# A minibinder sheet against undecaprenyl-phosphate mannosyltransferase

The starting design, a 67-residue minibinder, laid a four-stranded sheet against a Planctomycetota undecaprenyl-phosphate mannosyltransferase, possibly just one domain of the enzyme. All structures and outcomes here are model predictions, untested by experiment.

Target: MDPQTDASWNPRTLVALATYNERENLPSLIEAIEAALPLADVLVVDDNSPDGTGAWCDKHADGDPRLAVLHRAGKLGLGSATLAAFSYAAQHAYDVVCTMDADWSHPPERLPVLVASLAGADVAVGSRYAAGGGIDGWPLRRRVSSWLLNFFAVRALRLPVKDCSGAFRAYRMRTLQGLEEHPLQATGYAYLEEILWRLKRRGARIVESPFTFTDRRAGASKLNVREALAAVGLLLRLGSAEWLGVGRGRL

Starting binder: MRPEEFLRELEENGAEIVLYFIFDFGDWEELYVQFRYPDEPKIYAALYVTFKDGGYKIAGHYSYEKR

The binder's Phe21, Phe23 and Leu47 rested on the target helix bearing Glu109, Arg110 and Val113, where binder Glu30 formed a salt bridge with Arg110. Its Tyr32 and Gln34 hydrogen-bonded to the backbone of target Ala36 and Ala35, respectively. At the margins, binder Phe25 and Trp28 reached target Pro210, and binder Tyr64 covered target Pro38 and Leu39.

Each round edited the best binder so far, called the reference, and was compared with it.

## The Arg110 helix and the target's N-terminus

Round 1 combined F23Y and Y62D. Phe23 had packed against target Glu109 and Arg110, while Tyr62 grazed Asn10, Pro112 and Ala116. Computed binding fell sharply, and no reliable pose emerged. Burying either a hydroxyl or a carboxylate may have been costly.

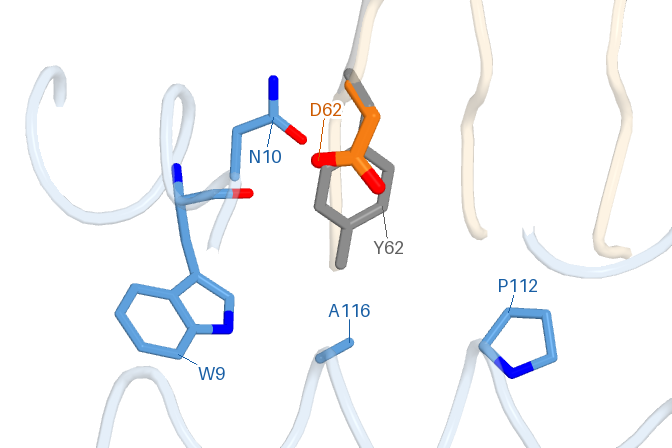
Y62D overlaid on the earlier pose near target Trp9, Asn10, Pro112 and Ala116, with the old side chain gray, the new one orange and target residues blue. Each close-up shows one of several predicted models, with close polar atoms joined by dashes; the text counts only contacts that most of the models share.

Round 2 paired F23W, at the same helix contact, with H61Y, where histidine had brushed target Ala7. The predicted gain was large, and this became the reference. Trp23 kept the old contacts and added target Val113, while Tyr61 packed on target Pro3. The binder's Phe6 and Ile58 also met target Met1. Both larger rings plausibly buried more nonpolar surface, though their shares could not be separated.

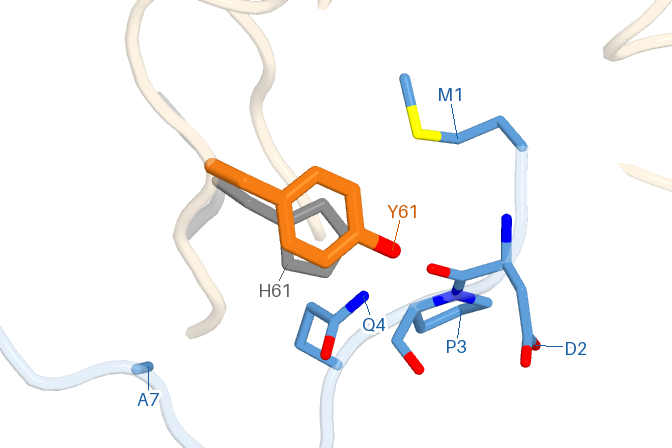
H61Y beside target Met1, Pro3 and Ala7.

Round 3 introduced Q34F, A46M and Y61D. Gln34 had bonded to the backbone of target Ala35 and Ala36, Ala46 had no steady partner, and Tyr61 lay on target Pro3. The calculation strongly disfavored the set and gave no dependable pose. Phenylalanine cannot replace an amide's hydrogen bonds, and aspartate is a poor cover for proline, so either might have contributed.

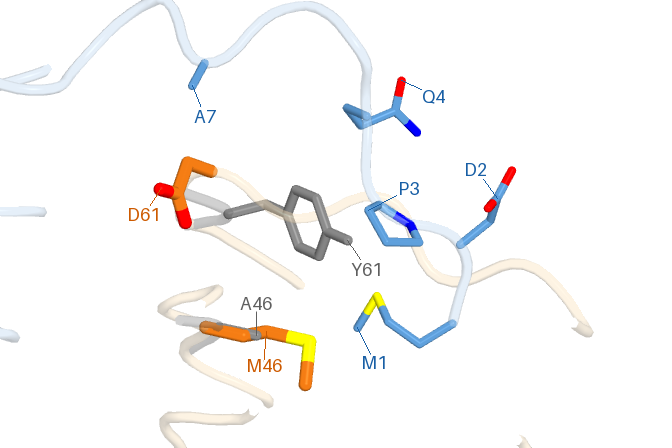
Y61D and A46M superimposed on the earlier pose near target Met1, Pro3 and Ala7.

## The fourth strand and the margins

Round 4 made L19K, Y61T and Y64P. Leu19 had touched target Ala35, Tyr61 target Pro3, and Tyr64 target Pro38 and Leu39. The variant came out far behind in the prediction. Lys19 and Thr61 found backbone hydrogen bonds to target Ala35 and Asp6, but the pose shifted and binder Tyr32 and Gln34 lost their bonds to Ala36 and Ala35. Pro64 hardly met the target and, lacking an amide hydrogen, may have distorted its strand.

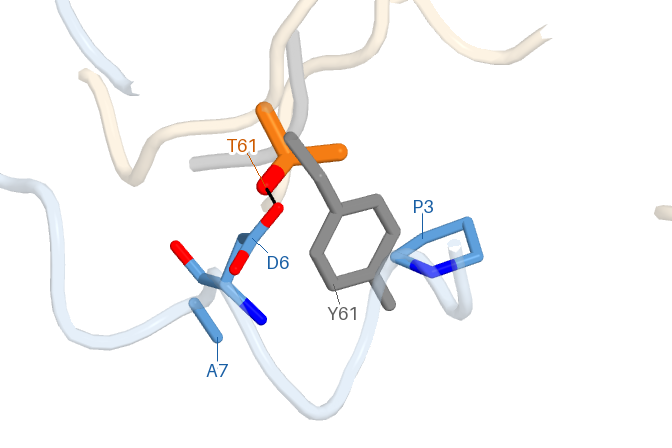
Y61T near target Pro3, Asp6 and Ala7, with the old binder laid onto the new pose.

Round 5 revisited those two tyrosines with Y61M and Y64L. Computed binding went down. Leu64 still covered target Pro38 and Leu39, but Met61 left Pro3 and only skimmed Asp6 and Ala7. Flat rings may have suited these surfaces better than aliphatic chains.

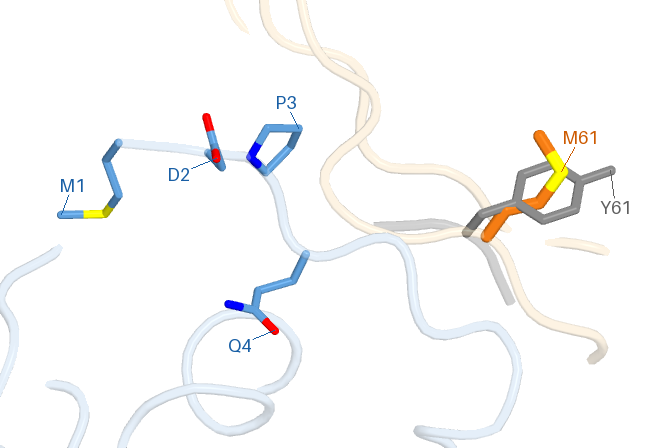
Y61M alongside target Met1, Asp2, Pro3 and Gln4.

In round 6, I58L changed a residue packed on target Met1, and E65R one that grazed target Leu39. The result was a predicted loss. Leu58 barely reached Met1, and Arg65 remained marginal. Looser packing, or leucine's weaker preference for strands, could have been responsible.

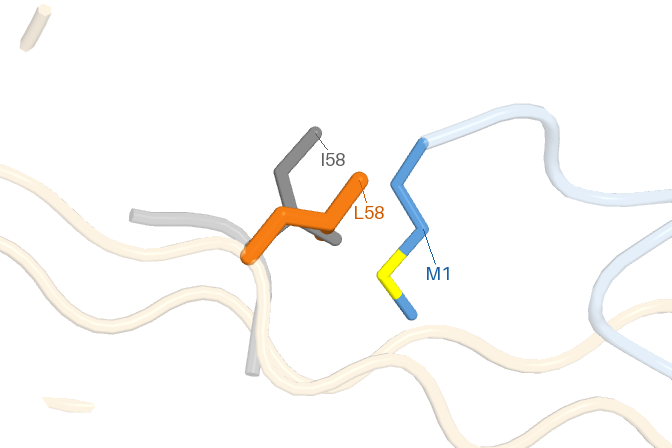
I58L next to target Met1.

Round 7 joined F6Y and F25Q. Phe6 had contacted target Met1, and Phe25 had spanned target Arg110, Gly132 and Pro210. Computed binding dropped steeply. Tyr6 had no steady contact, Gln25 retained only Pro210, and binder Trp28 slipped off target Ala131. A flexible amide probably covered this patch less well than a ring.

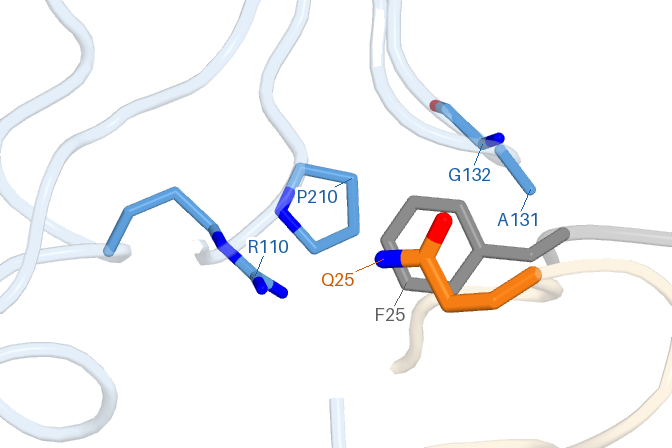
F25Q among target Arg110, Ala131, Gly132 and Pro210.

Round 8 tested E40N, in a binder loop with no steady target contact. The prediction was essentially level, and the reference stayed. Asn40 also lacked a partner, which probably explained the indifference.

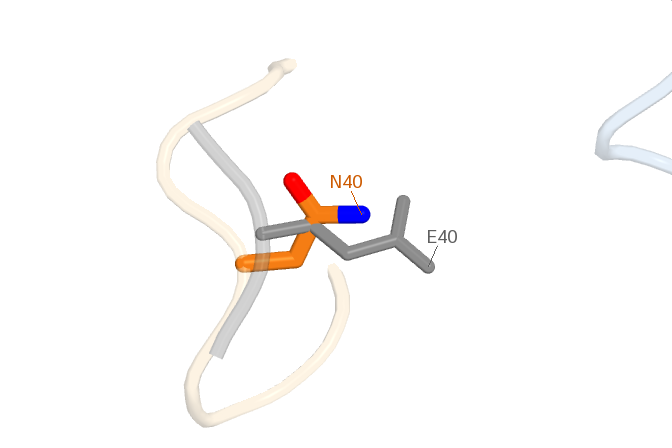
E40N, with no target residue near enough to draw.

Round 9 made Y62W, where tyrosine now packed on target Trp9 and Ala116. Computed binding went up, and the edit was carried forward. Trp62 held only Ala116, and binder Phe6 and Ile58 left target Met1, so the contacts did not explain the gain.

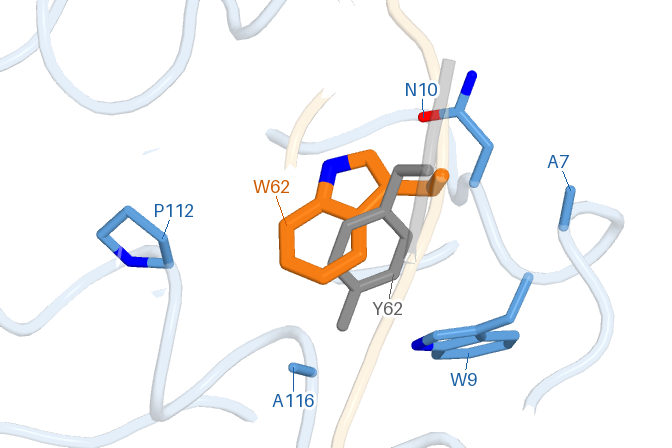
Y62W near target Trp9, Asn10, Pro112 and Ala116.

## The sheet over Arg110 and Val113

Round 10 brought together W23Y, Y61R and E65I. Trp23 had covered target Glu109, Arg110 and Val113. Tyr61 by now only skimmed target residues 5 to 7, as Glu65 did target Leu39. A large predicted loss followed. Tyr23 missed Val113, Arg61 and Ile65 made only glancing contact, and binder Tyr32 and Gln34 lost their bonds to target Ala36 and Ala35. The smaller ring at 23 was one plausible cause.

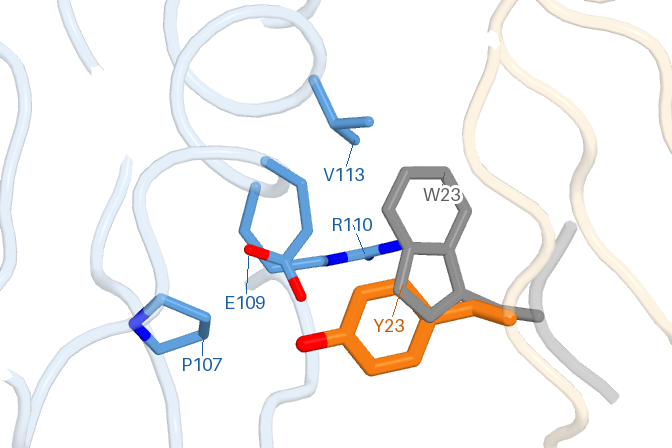
W23Y against target Glu109, Arg110 and Val113.

Round 11 tested E30A alone, at the salt bridge to target Arg110. It was strongly disfavored by the calculation, with no trustworthy pose. Alanine could not pair with the arginine, suggesting that the charge pair helped anchor the sheet.

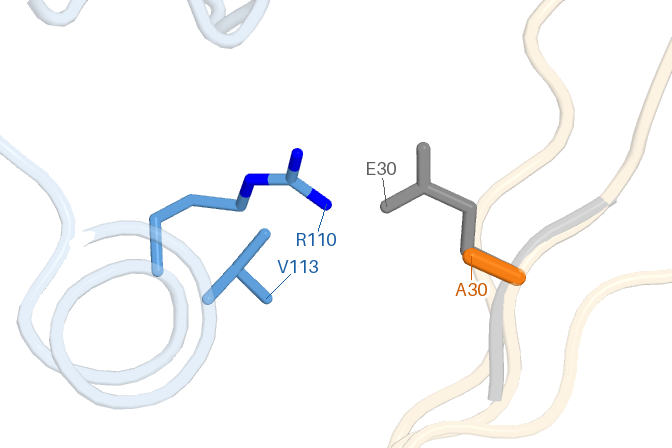
E30A placed on the earlier pose beside target Arg110 and Val113.

Round 12 comprised F21Y, W23E and Q34W. Phe21 and Trp23 had lain on the target's Arg110 helix, and Gln34 had bonded to the backbone of target Ala35 and Ala36. Computed binding fell far, and no convincing pose was found. Among the possible causes, Glu23 would have put a negative charge near target Glu109, and Trp34 bulk in place of an amide.

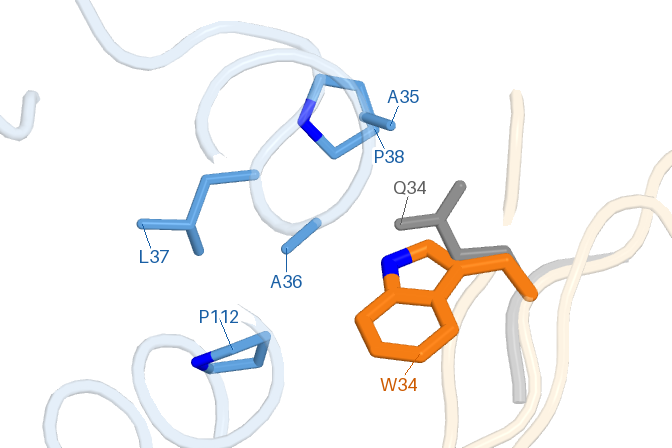
Q34W overlaid on the earlier pose near target Ala35, Ala36, Pro38 and Pro112.

Round 13 made E30I, L47E and G60N. Glu30 had paired with target Arg110, Leu47 had packed on target Val113, and Gly60 had no steady partner. The variant finished far behind in the prediction, without a reliable pose. Removing the salt bridge while setting a charge against valine probably mismatched both surfaces.

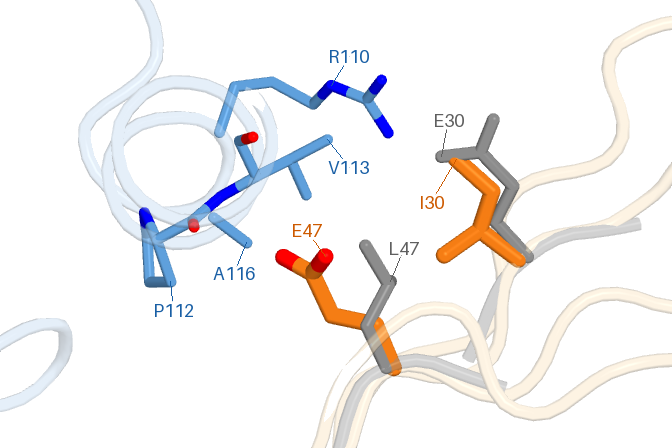
L47E and E30I superimposed on the earlier pose near target Arg110, Pro112, Val113 and Ala116.

## Around Pro112 and Ala36

Round 14 combined Y32L, A46M and W62Y. Tyr32 had bonded to the backbone of target Ala36 and packed on Pro112, Ala46 had no steady contact, and Trp62 lay on target Ala116. The calculation favored the set, which became the reference. In a shifted pose, Leu32 covered target Pro112 and Val113, Met46 reached Pro3, and Tyr62 nestled among Trp9, Leu39, Pro112, Val115 and Ala116. Binder Tyr61 gained a backbone-to-backbone bond with target Ala116. Broader nonpolar packing apparently outweighed the lost hydrogen bonds to target Ala35 and Ala36, although no single edit could be credited.

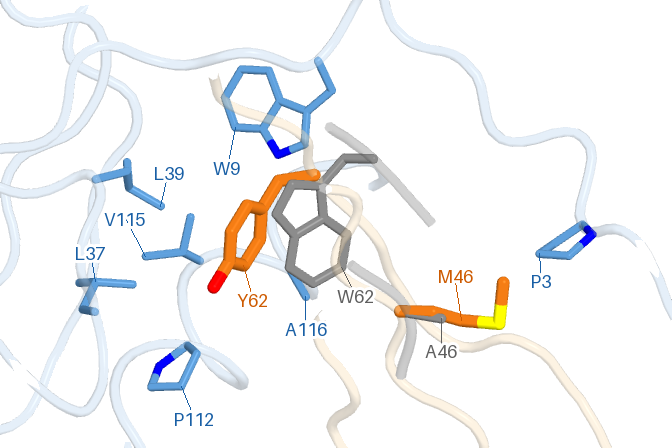
W62Y and A46M near target Pro3, Trp9, Leu39, Pro112 and Ala116, with the old binder laid onto the new pose.

Round 15 tested Q34F alone, where glutamine still bonded to the backbone of target Ala36. Computed binding went down markedly. Phe34 packed on target Pro112 instead, and binder Phe21 lost its contact with Ala36. The new packing seemingly could not make up for the hydrogen bond.

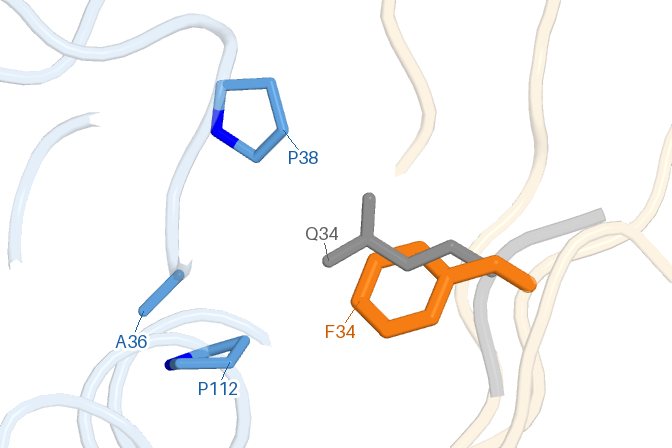
Q34F among target Ala36, Pro38 and Pro112.

## The binder's helix and first strands

Round 16 paired E9K and I22V, neither at a steady target contact. Computed binding was about unchanged, and the edits were not kept. Both new side chains also stayed clear of the target, probably why even a charge reversal mattered little.

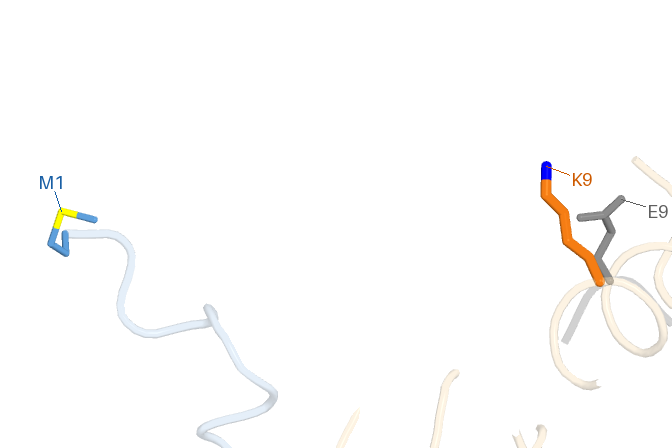
E9K with target Met1.

Round 17 made F21Y, W23Y and E30A. Phe21 had packed on target Ala36 and Glu109, Trp23 on Glu109, Arg110 and Val113, and Glu30 had paired with Arg110. The predicted loss was large, and no dependable pose remained. E30A alone had done as much in round 11, so the tyrosines' effect was unclear.

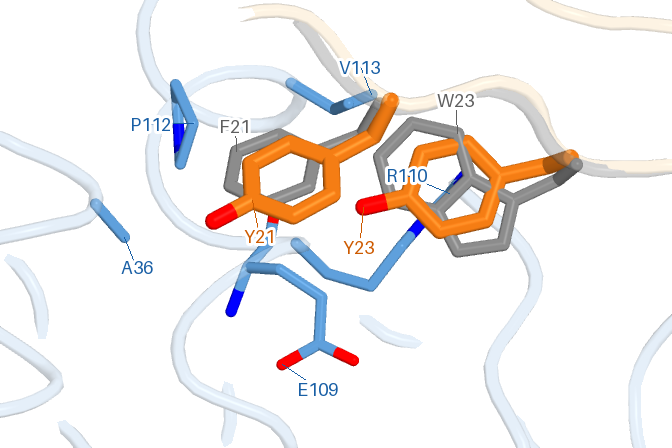
W23Y and F21Y placed on the earlier pose near target Ala36, Glu109, Arg110 and Val113.

## What the target asks of a binder

The best design came from round 14. It differed from the start by F23W, Y32L, A46M and H61Y, had a confidently modelled interface, and came out far ahead in predicted binding.

Final binder: MRPEEFLRELEENGAEIVLYFIWDFGDWEELLVQFRYPDEPKIYAMLYVTFKDGGYKIAGYYSYEKR

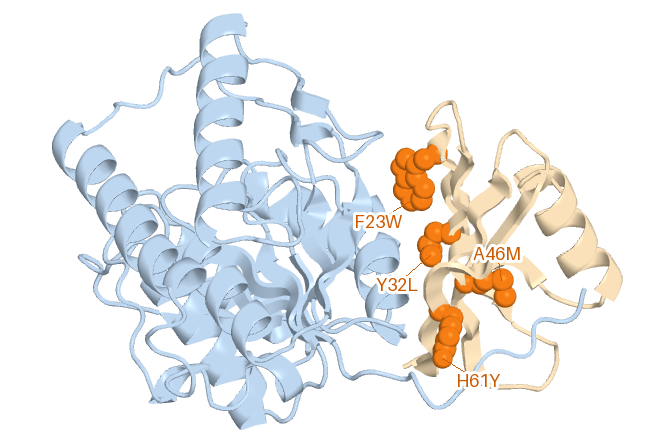
The final complex, with the target pale blue, the binder pale orange and side chains that differ from the start as orange spheres.

The predictions favored nonpolar packing located by polar anchors. Single edits supported those anchors most clearly: binder Glu30 opposite target Arg110, and binder Gln34 bonded to the backbone of target Ala36.

Evidence for the packing came mostly from combined edits. It favored binder Phe21, Trp23, Leu32 and Leu47 along target residues 109 to 113, Phe25 over target Gly132 and Pro210, and Met46 on target Pro3. The binder's fourth strand did best with aromatics: Tyr61 along the target's N-terminal loop, Tyr64 on target Pro38 and Leu39, and tyrosine or tryptophan at 62, depending on the surrounding residues.

The calculation disfavored removing either anchor, along with combinations that shrank the contacting rings, set charges against nonpolar patches or put proline in the fourth strand. The edits tried at binder positions 9, 22 and 40, away from the interface, made little predicted difference.